# A nanobody against a DPANN dihydrofolate reductase

A loop phenylalanine, cradled by the nanobody's framework, marked this site on dihydrofolate reductase from the DPANN group. Beside it lay a short strand and a helix bearing two glutamates and an isoleucine.

Target sequence: MELVLIAAVAENGAIGRDEIIPWRQTKKDRVKYKADMDRFVELTVPHPVIMGRKTYESIPEKYRPLPGRRNIVLTRDPNFFEEGITVVRSLEEALEIAQHTIPGGNIGFVIGGQEIYELAMPLADRIELTQIHREYEGNKFFPEIDDAWYLLRKERHQDLSFDTYARRGAT

Starting nanobody: QVQLVESGGGLVQAEGSLRLSCLVSGDVYNLLLMGWYRQAPGKQREFVARIFLSGSINYADSVRGRFTISKDNSKKTLYLQMGSLQPEDTAVYYCRLDDQGTYWGQGTQVTVSS

All structures and binding outcomes here came from prediction, not measurement. Numbering ran sequentially along each chain, without an antibody scheme. Every change was made to the template, the best binder so far.

## 1. R96->Q + D99->G + Q100->R

In the binder's CDR3, R96 hydrogen-bonded to the backbone of target I85. D99 and Q100 made backbone hydrogen bonds to target R70, and Q100 also touched target P103.

The predicted interaction with the target suffered badly. No reliable pose emerged, so the loss could not be traced to particular contacts.

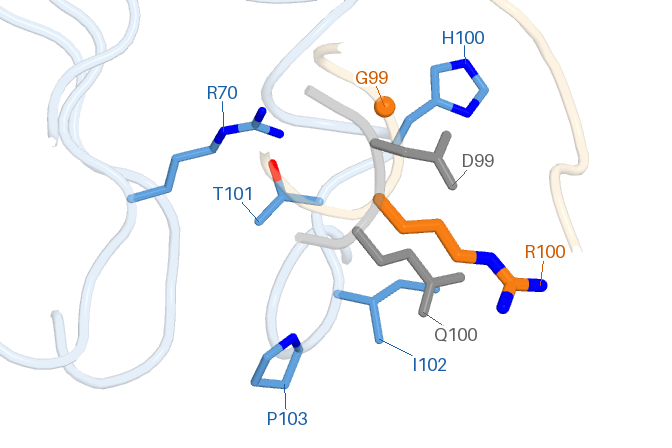
Q100->R + D99->G near target R70 and P103, with old side chains gray, new ones orange and target residues blue. In every panel, a dashed line is a polar contact in that particular model; the text goes by what most predictions agree on, which may be fewer bonds.

## 2. L32->V + D99->S + Q100->L

CDR1's L32 rested against target I97 and H100, while binder D99 and Q100 held target R70.

In this variant, the binder's modelled hold was far weaker and its placement uncertain. The shorter valine may have fallen short of the helix, although the CDR3 changes could equally have been responsible.

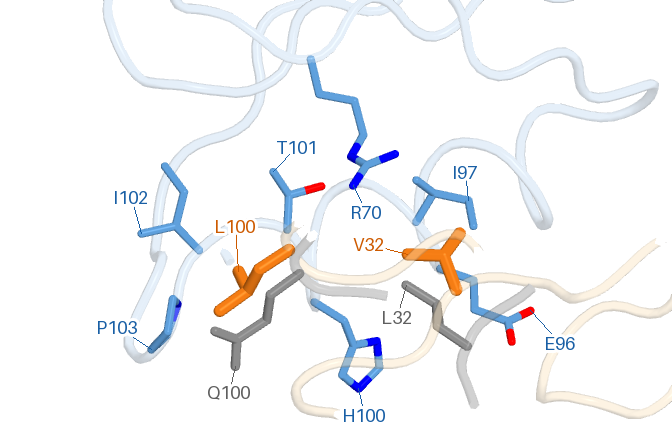
L32->V + Q100->L, overlaid on the template pose, near target I97, H100 and P103.

## 3. L33->S + R96->W

Binder L33 touched target I97, and binder R96 reached the target backbone at I85.

Once these changes were made, the computed interaction was severely undermined, leaving no dependable pose. Serine plausibly uncovered a hydrophobic patch, and tryptophan lacked arginine's flexible reach.

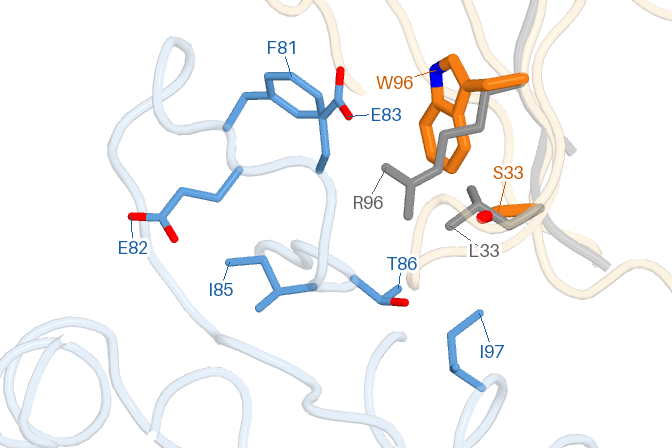
R96->W + L33->S, overlaid near target F81, I85 and I97.

## 4. L33->I + F52->L

Both binder residues met target I97, and CDR2's F52 also covered target V88, E93 and E96.

The predicted binding outlook was strongly negative. The pose was unresolved despite both replacements being hydrophobic, suggesting that shape mattered too.

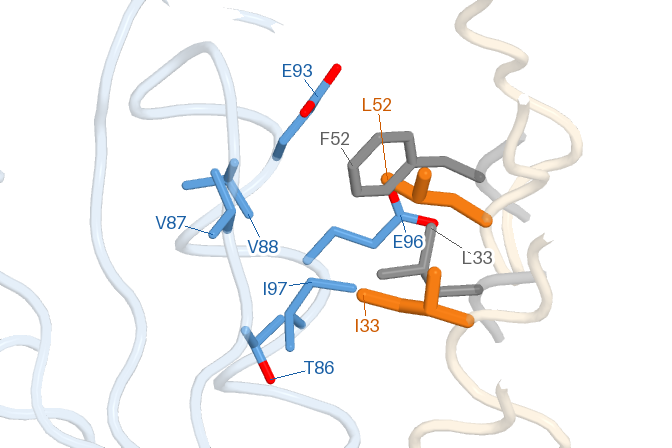
F52->L + L33->I near target V88, E93 and I97.

## 5. F52->Y + D98->T

Binder F52 lay on the target helix, and CDR3's D98 formed a salt bridge with target R70.

The pair was predicted to hurt binding greatly. New contacts could not be assigned, but burying a hydroxyl or removing the charge may have been costly.

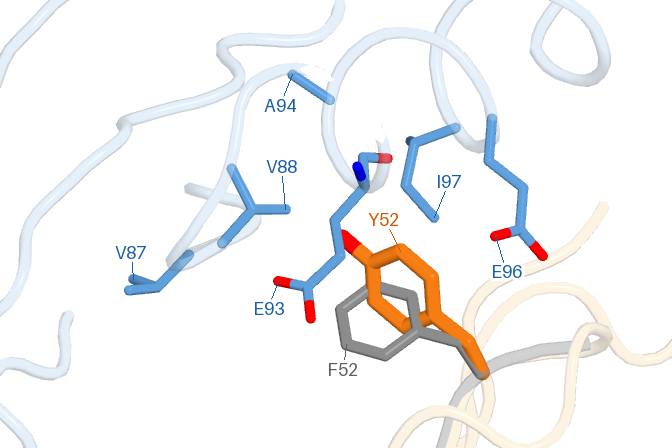
F52->Y, overlaid near target E93, E96 and I97.

## 6. D98->W + Q100->F

Binder D98 paired with target R70, while Q100 contacted target R70 and P103.

The modelled interaction suffered heavily, and the binder found no clear position. Two large rings may have crowded CDR3.

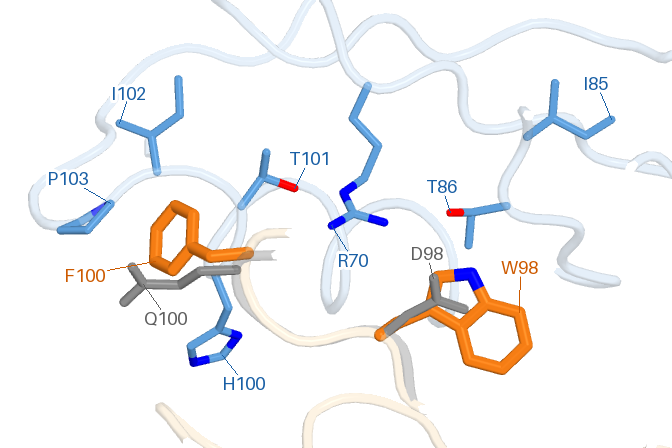
Q100->F + D98->W, overlaid near target R70, T86 and P103.

## 7. F52->K + N58->Q

Near binder F52, N58 leaned on target R89 and hydrogen-bonded to target E93.

The variant's predicted hold was much weaker, without a trustworthy pose. Lysine complemented the nearby glutamates in charge, but perhaps could not replace a flat packing surface.

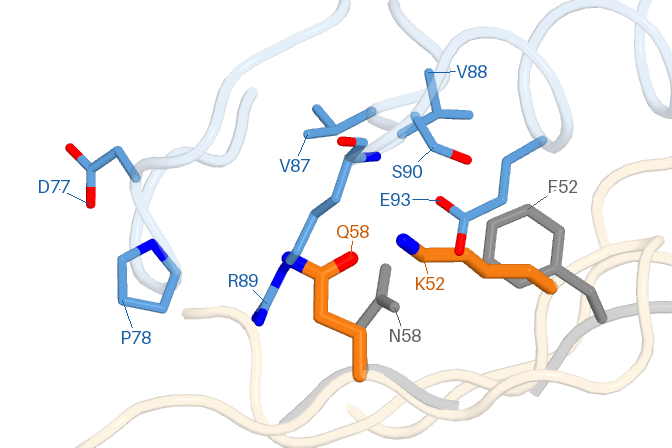
F52->K + N58->Q, overlaid near target V88, R89 and E93.

## 8. L33->G + Y59->W + Q100->W

Binder L33 touched target I97. The backbones of binder Y59 and Q100 bonded to target R89 and R70, respectively.

With these changes, the computed interaction was sharply undermined and its geometry uncertain. Glycine may have removed packing and loosened CDR1, or the tryptophans may have been too bulky.

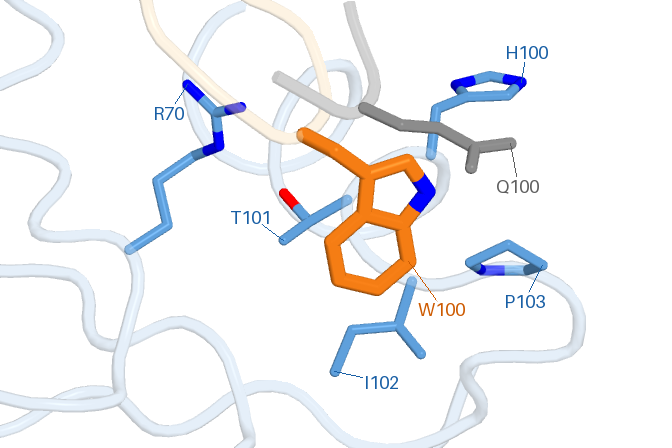
Q100->W, overlaid near target R70, I102 and P103.

## 9. F52->K + R96->Y

Binder F52 covered the target helix, and R96 bonded to target I85.

The computed outlook was decidedly unfavorable. No convincing pose remained, possibly because two separate anchors were disturbed together.

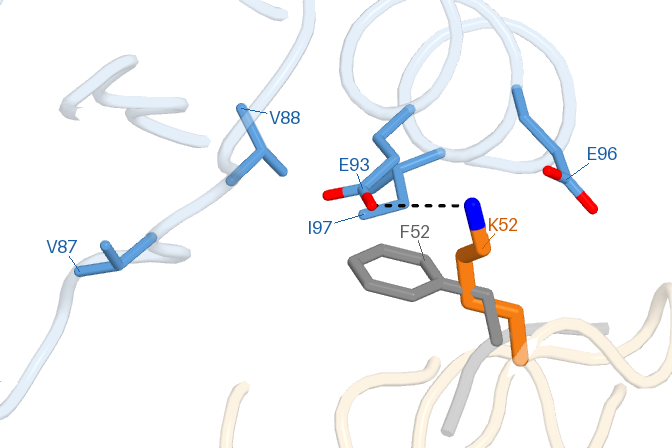
F52->K near target E93, E96 and I97.

## 10. N30->D + D98->H

CDR1's N30 only grazed target H100, whereas binder D98 paired with target R70.

These changes hurt predicted binding severely and left the placement unclear. Histidine may have fitted poorly beside the arginine, but neither change was tested alone.

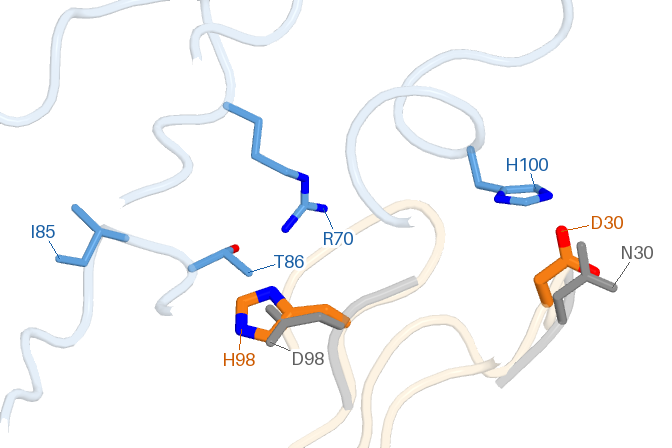
D98->H + N30->D, overlaid near target R70, T86 and H100.

## 11. S56->N + D99->Y + T102->N

Binder S56 hydrogen-bonded to target E93. D99 held target R70 through a backbone bond, and binder T102 brushed the same arginine.

The predicted interaction benefited, and this design became the template. N56 and Y99 kept the earlier bonds, while N102 gained hydrogen bonds to the backbone of target G84 and I85. Its longer amide side chain plausibly helped, though its contribution was not isolated.

Elsewhere, binder R50 gained a salt bridge with target E93, binder F47 met target P78 and R89, and binder R64 no longer sat near the like-charged R89. Binder F52 lost target V88, and D98 lost its salt bridge, which was therefore apparently dispensable.

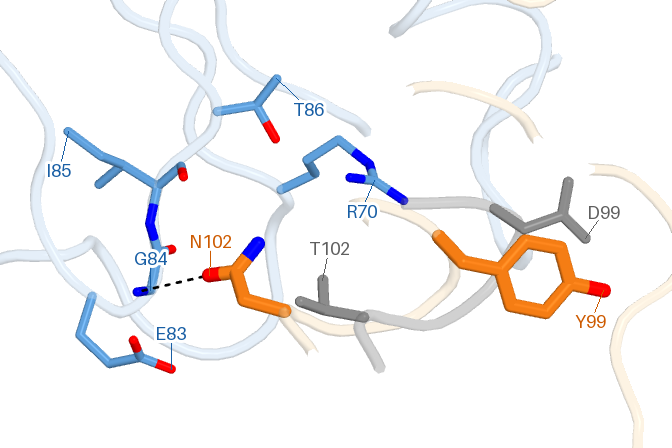
T102->N + D99->Y near target R70, G84 and I85.

## 12. F52->H + N56->H

In the new template, F52 lay against target E93, E96 and I97, and N56 bonded to that same E93.

The binder's modelled hold was far weaker, with no settled pose. Histidine at 52 kept a ring but may have been too polar for target I97.

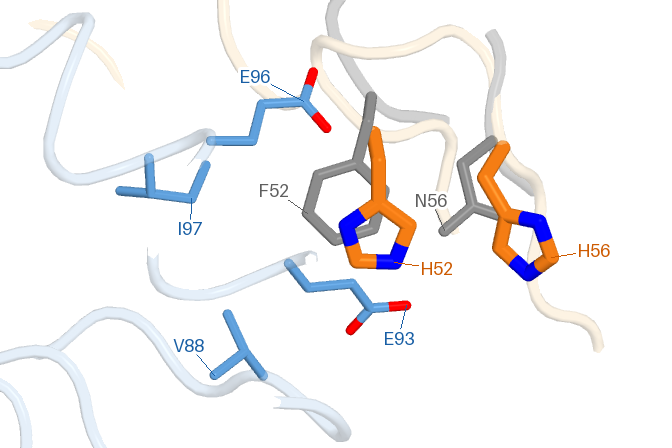
F52->H + N56->H, overlaid near target E93, E96 and I97.

## 13. F52->Y + N58->Y

Binder F52 sat on the helix, and N58 contacted target R89 and E93.

Once both became tyrosine, the predicted interaction was deeply undermined and contacts could not be read reliably. Together with design 5, this hinted at little room for a hydroxyl at 52.

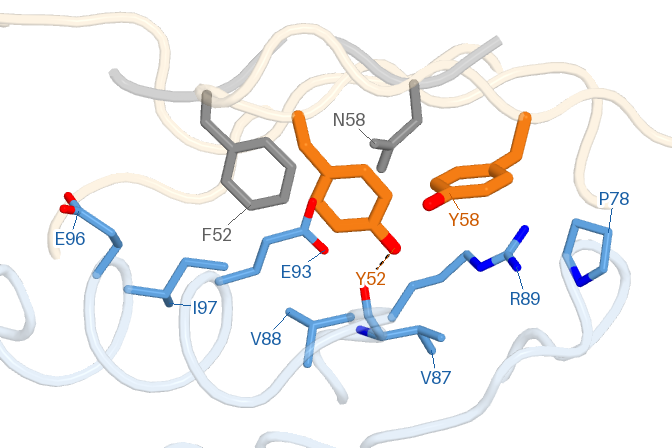
F52->Y + N58->Y near target R89, E93 and I97.

## 14. F52->K + N58->E

Binder F52 and N58 both contacted target E93, with N58 also touching target R89.

The expected binding outlook was very poor. No credible pose supported new charge pairs, and glutamate could have been repelled by target E93.

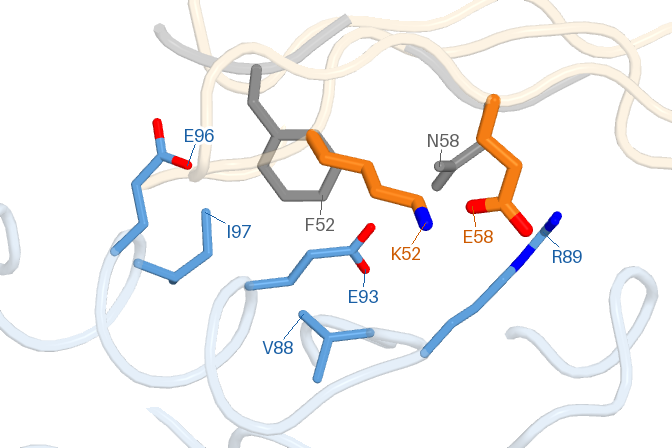
F52->K + N58->E, overlaid near target R89, E93 and E96.

## 15. R50->K + F52->N + S54->A

Binder R50 bonded to target E93 and the V87 backbone, close to the like-charged R89. Binder F52 covered the helix, and S54 hydrogen-bonded to target E96.

The changes were computed to hurt binding greatly, leaving the pose undetermined. Shortening all three side chains probably removed much of CDR2's grip.

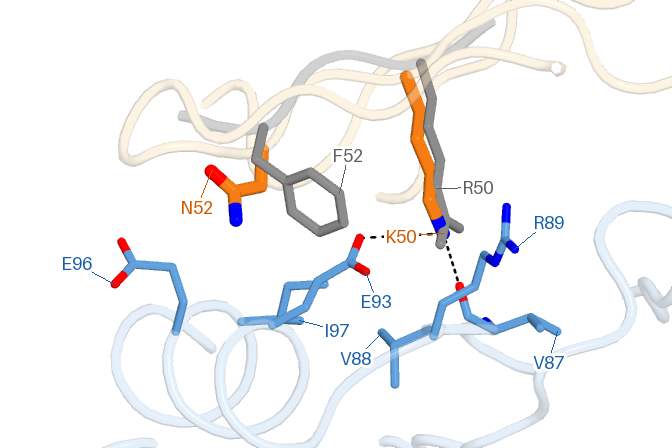
R50->K + F52->N near target V87, E93 and I97.

## 16. N30->F + F52->L + N102->T

Binder N30 skimmed target H100, F52 met the helix, and N102 bonded to target G84 and I85.

The predicted interaction suffered greatly, with no firm placement. Losing the ring at 52, the amide at 102, or both could explain this.

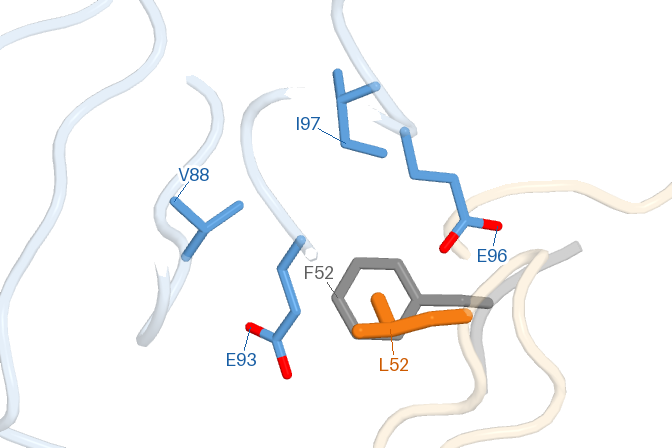
F52->L, overlaid near target E93, E96 and I97.

## 17. R50->Y + D98->Y

Binder R50 formed a salt bridge with target E93, while D98 only lightly touched target R70 and T86.

The variant's computed hold was much weaker and its orientation doubtful. Tyrosine could not supply that salt bridge and may have crowded either position.

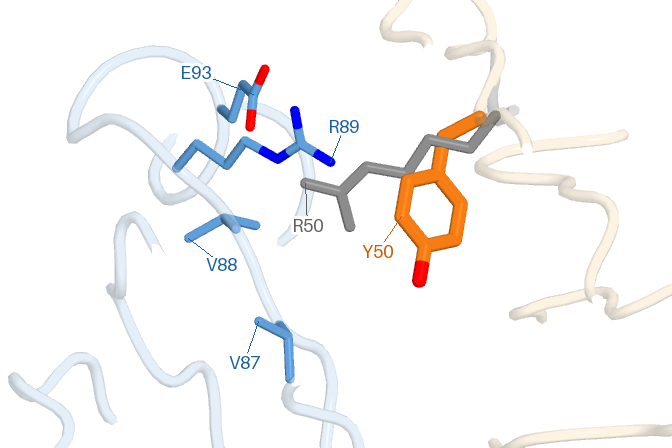
R50->Y, overlaid near target V87, R89 and E93.

## 18. Y29->R + L53->N

CDR1's Y29 had no consistent target contact. CDR2's L53 touched target H100 and made a backbone hydrogen bond to target E96.

Once these changes were made, the predicted interaction was greatly strengthened, and both were carried forward. R29 still lacked a steady partner and N53 merely grazed target E96, so their own contacts did not explain the gain.

A shift in the binder's seating may have helped. Binder L32 gained packing with target E96, binder R45 a salt bridge with target E83, and binder D61 a backbone bond to target N79. Meanwhile, binder S54 released target E96, and F47 left target R89.

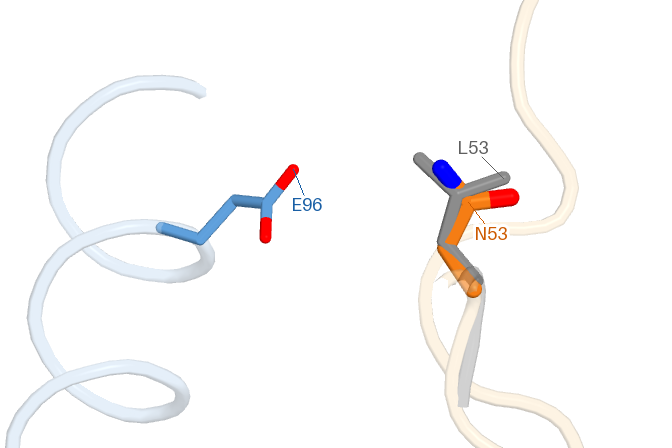
L53->N near target E96, with the earlier binder overlaid on the new pose.

## What the predictions favored

Design 18 was best overall, with predicted binding far above the start. It carried Y29->R + L53->N + S56->N + D99->Y + T102->N.

Final nanobody: QVQLVESGGGLVQAEGSLRLSCLVSGDVRNLLLMGWYRQAPGKQREFVARIFNSGNINYADSVRGRFTISKDNSKKTLYLQMGSLQPEDTAVYYCRLDYQGNYWGQGTQVTVSS

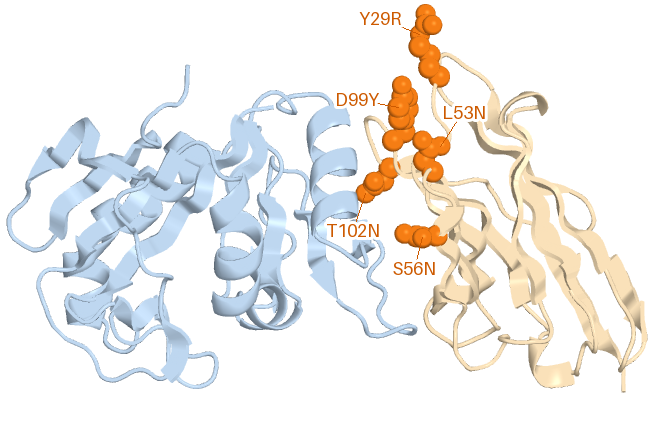
The final complex, with the target pale blue, the binder pale orange and side chains differing from the start as orange spheres.

The predictions favored enclosing target F81 with binder Y37, W104 and R45, whose positive charge also met target E83. On the helix, they favored hydrophobic cover of target I97 by binder L32, L33 and F52. Target E93 suited a cation at binder 50 and a hydrogen-bonding amide at 56.

In CDR3, the favored arrangement had R96 bonding to the target backbone, polar D98 and N102 meeting target T86, and Y99, G101 and N102 holding target R70. Binder Q100 paired backbone to backbone with target I102.

The predictions argued most consistently against replacing binder F52, whether with aliphatic, polar, charged or other aromatic residues. Designs altering binder L33, R50, N58, R96, D98 or Q100 also repeatedly fared far worse. Because every change came with others, these remained warnings about combinations rather than proof against any single substitution.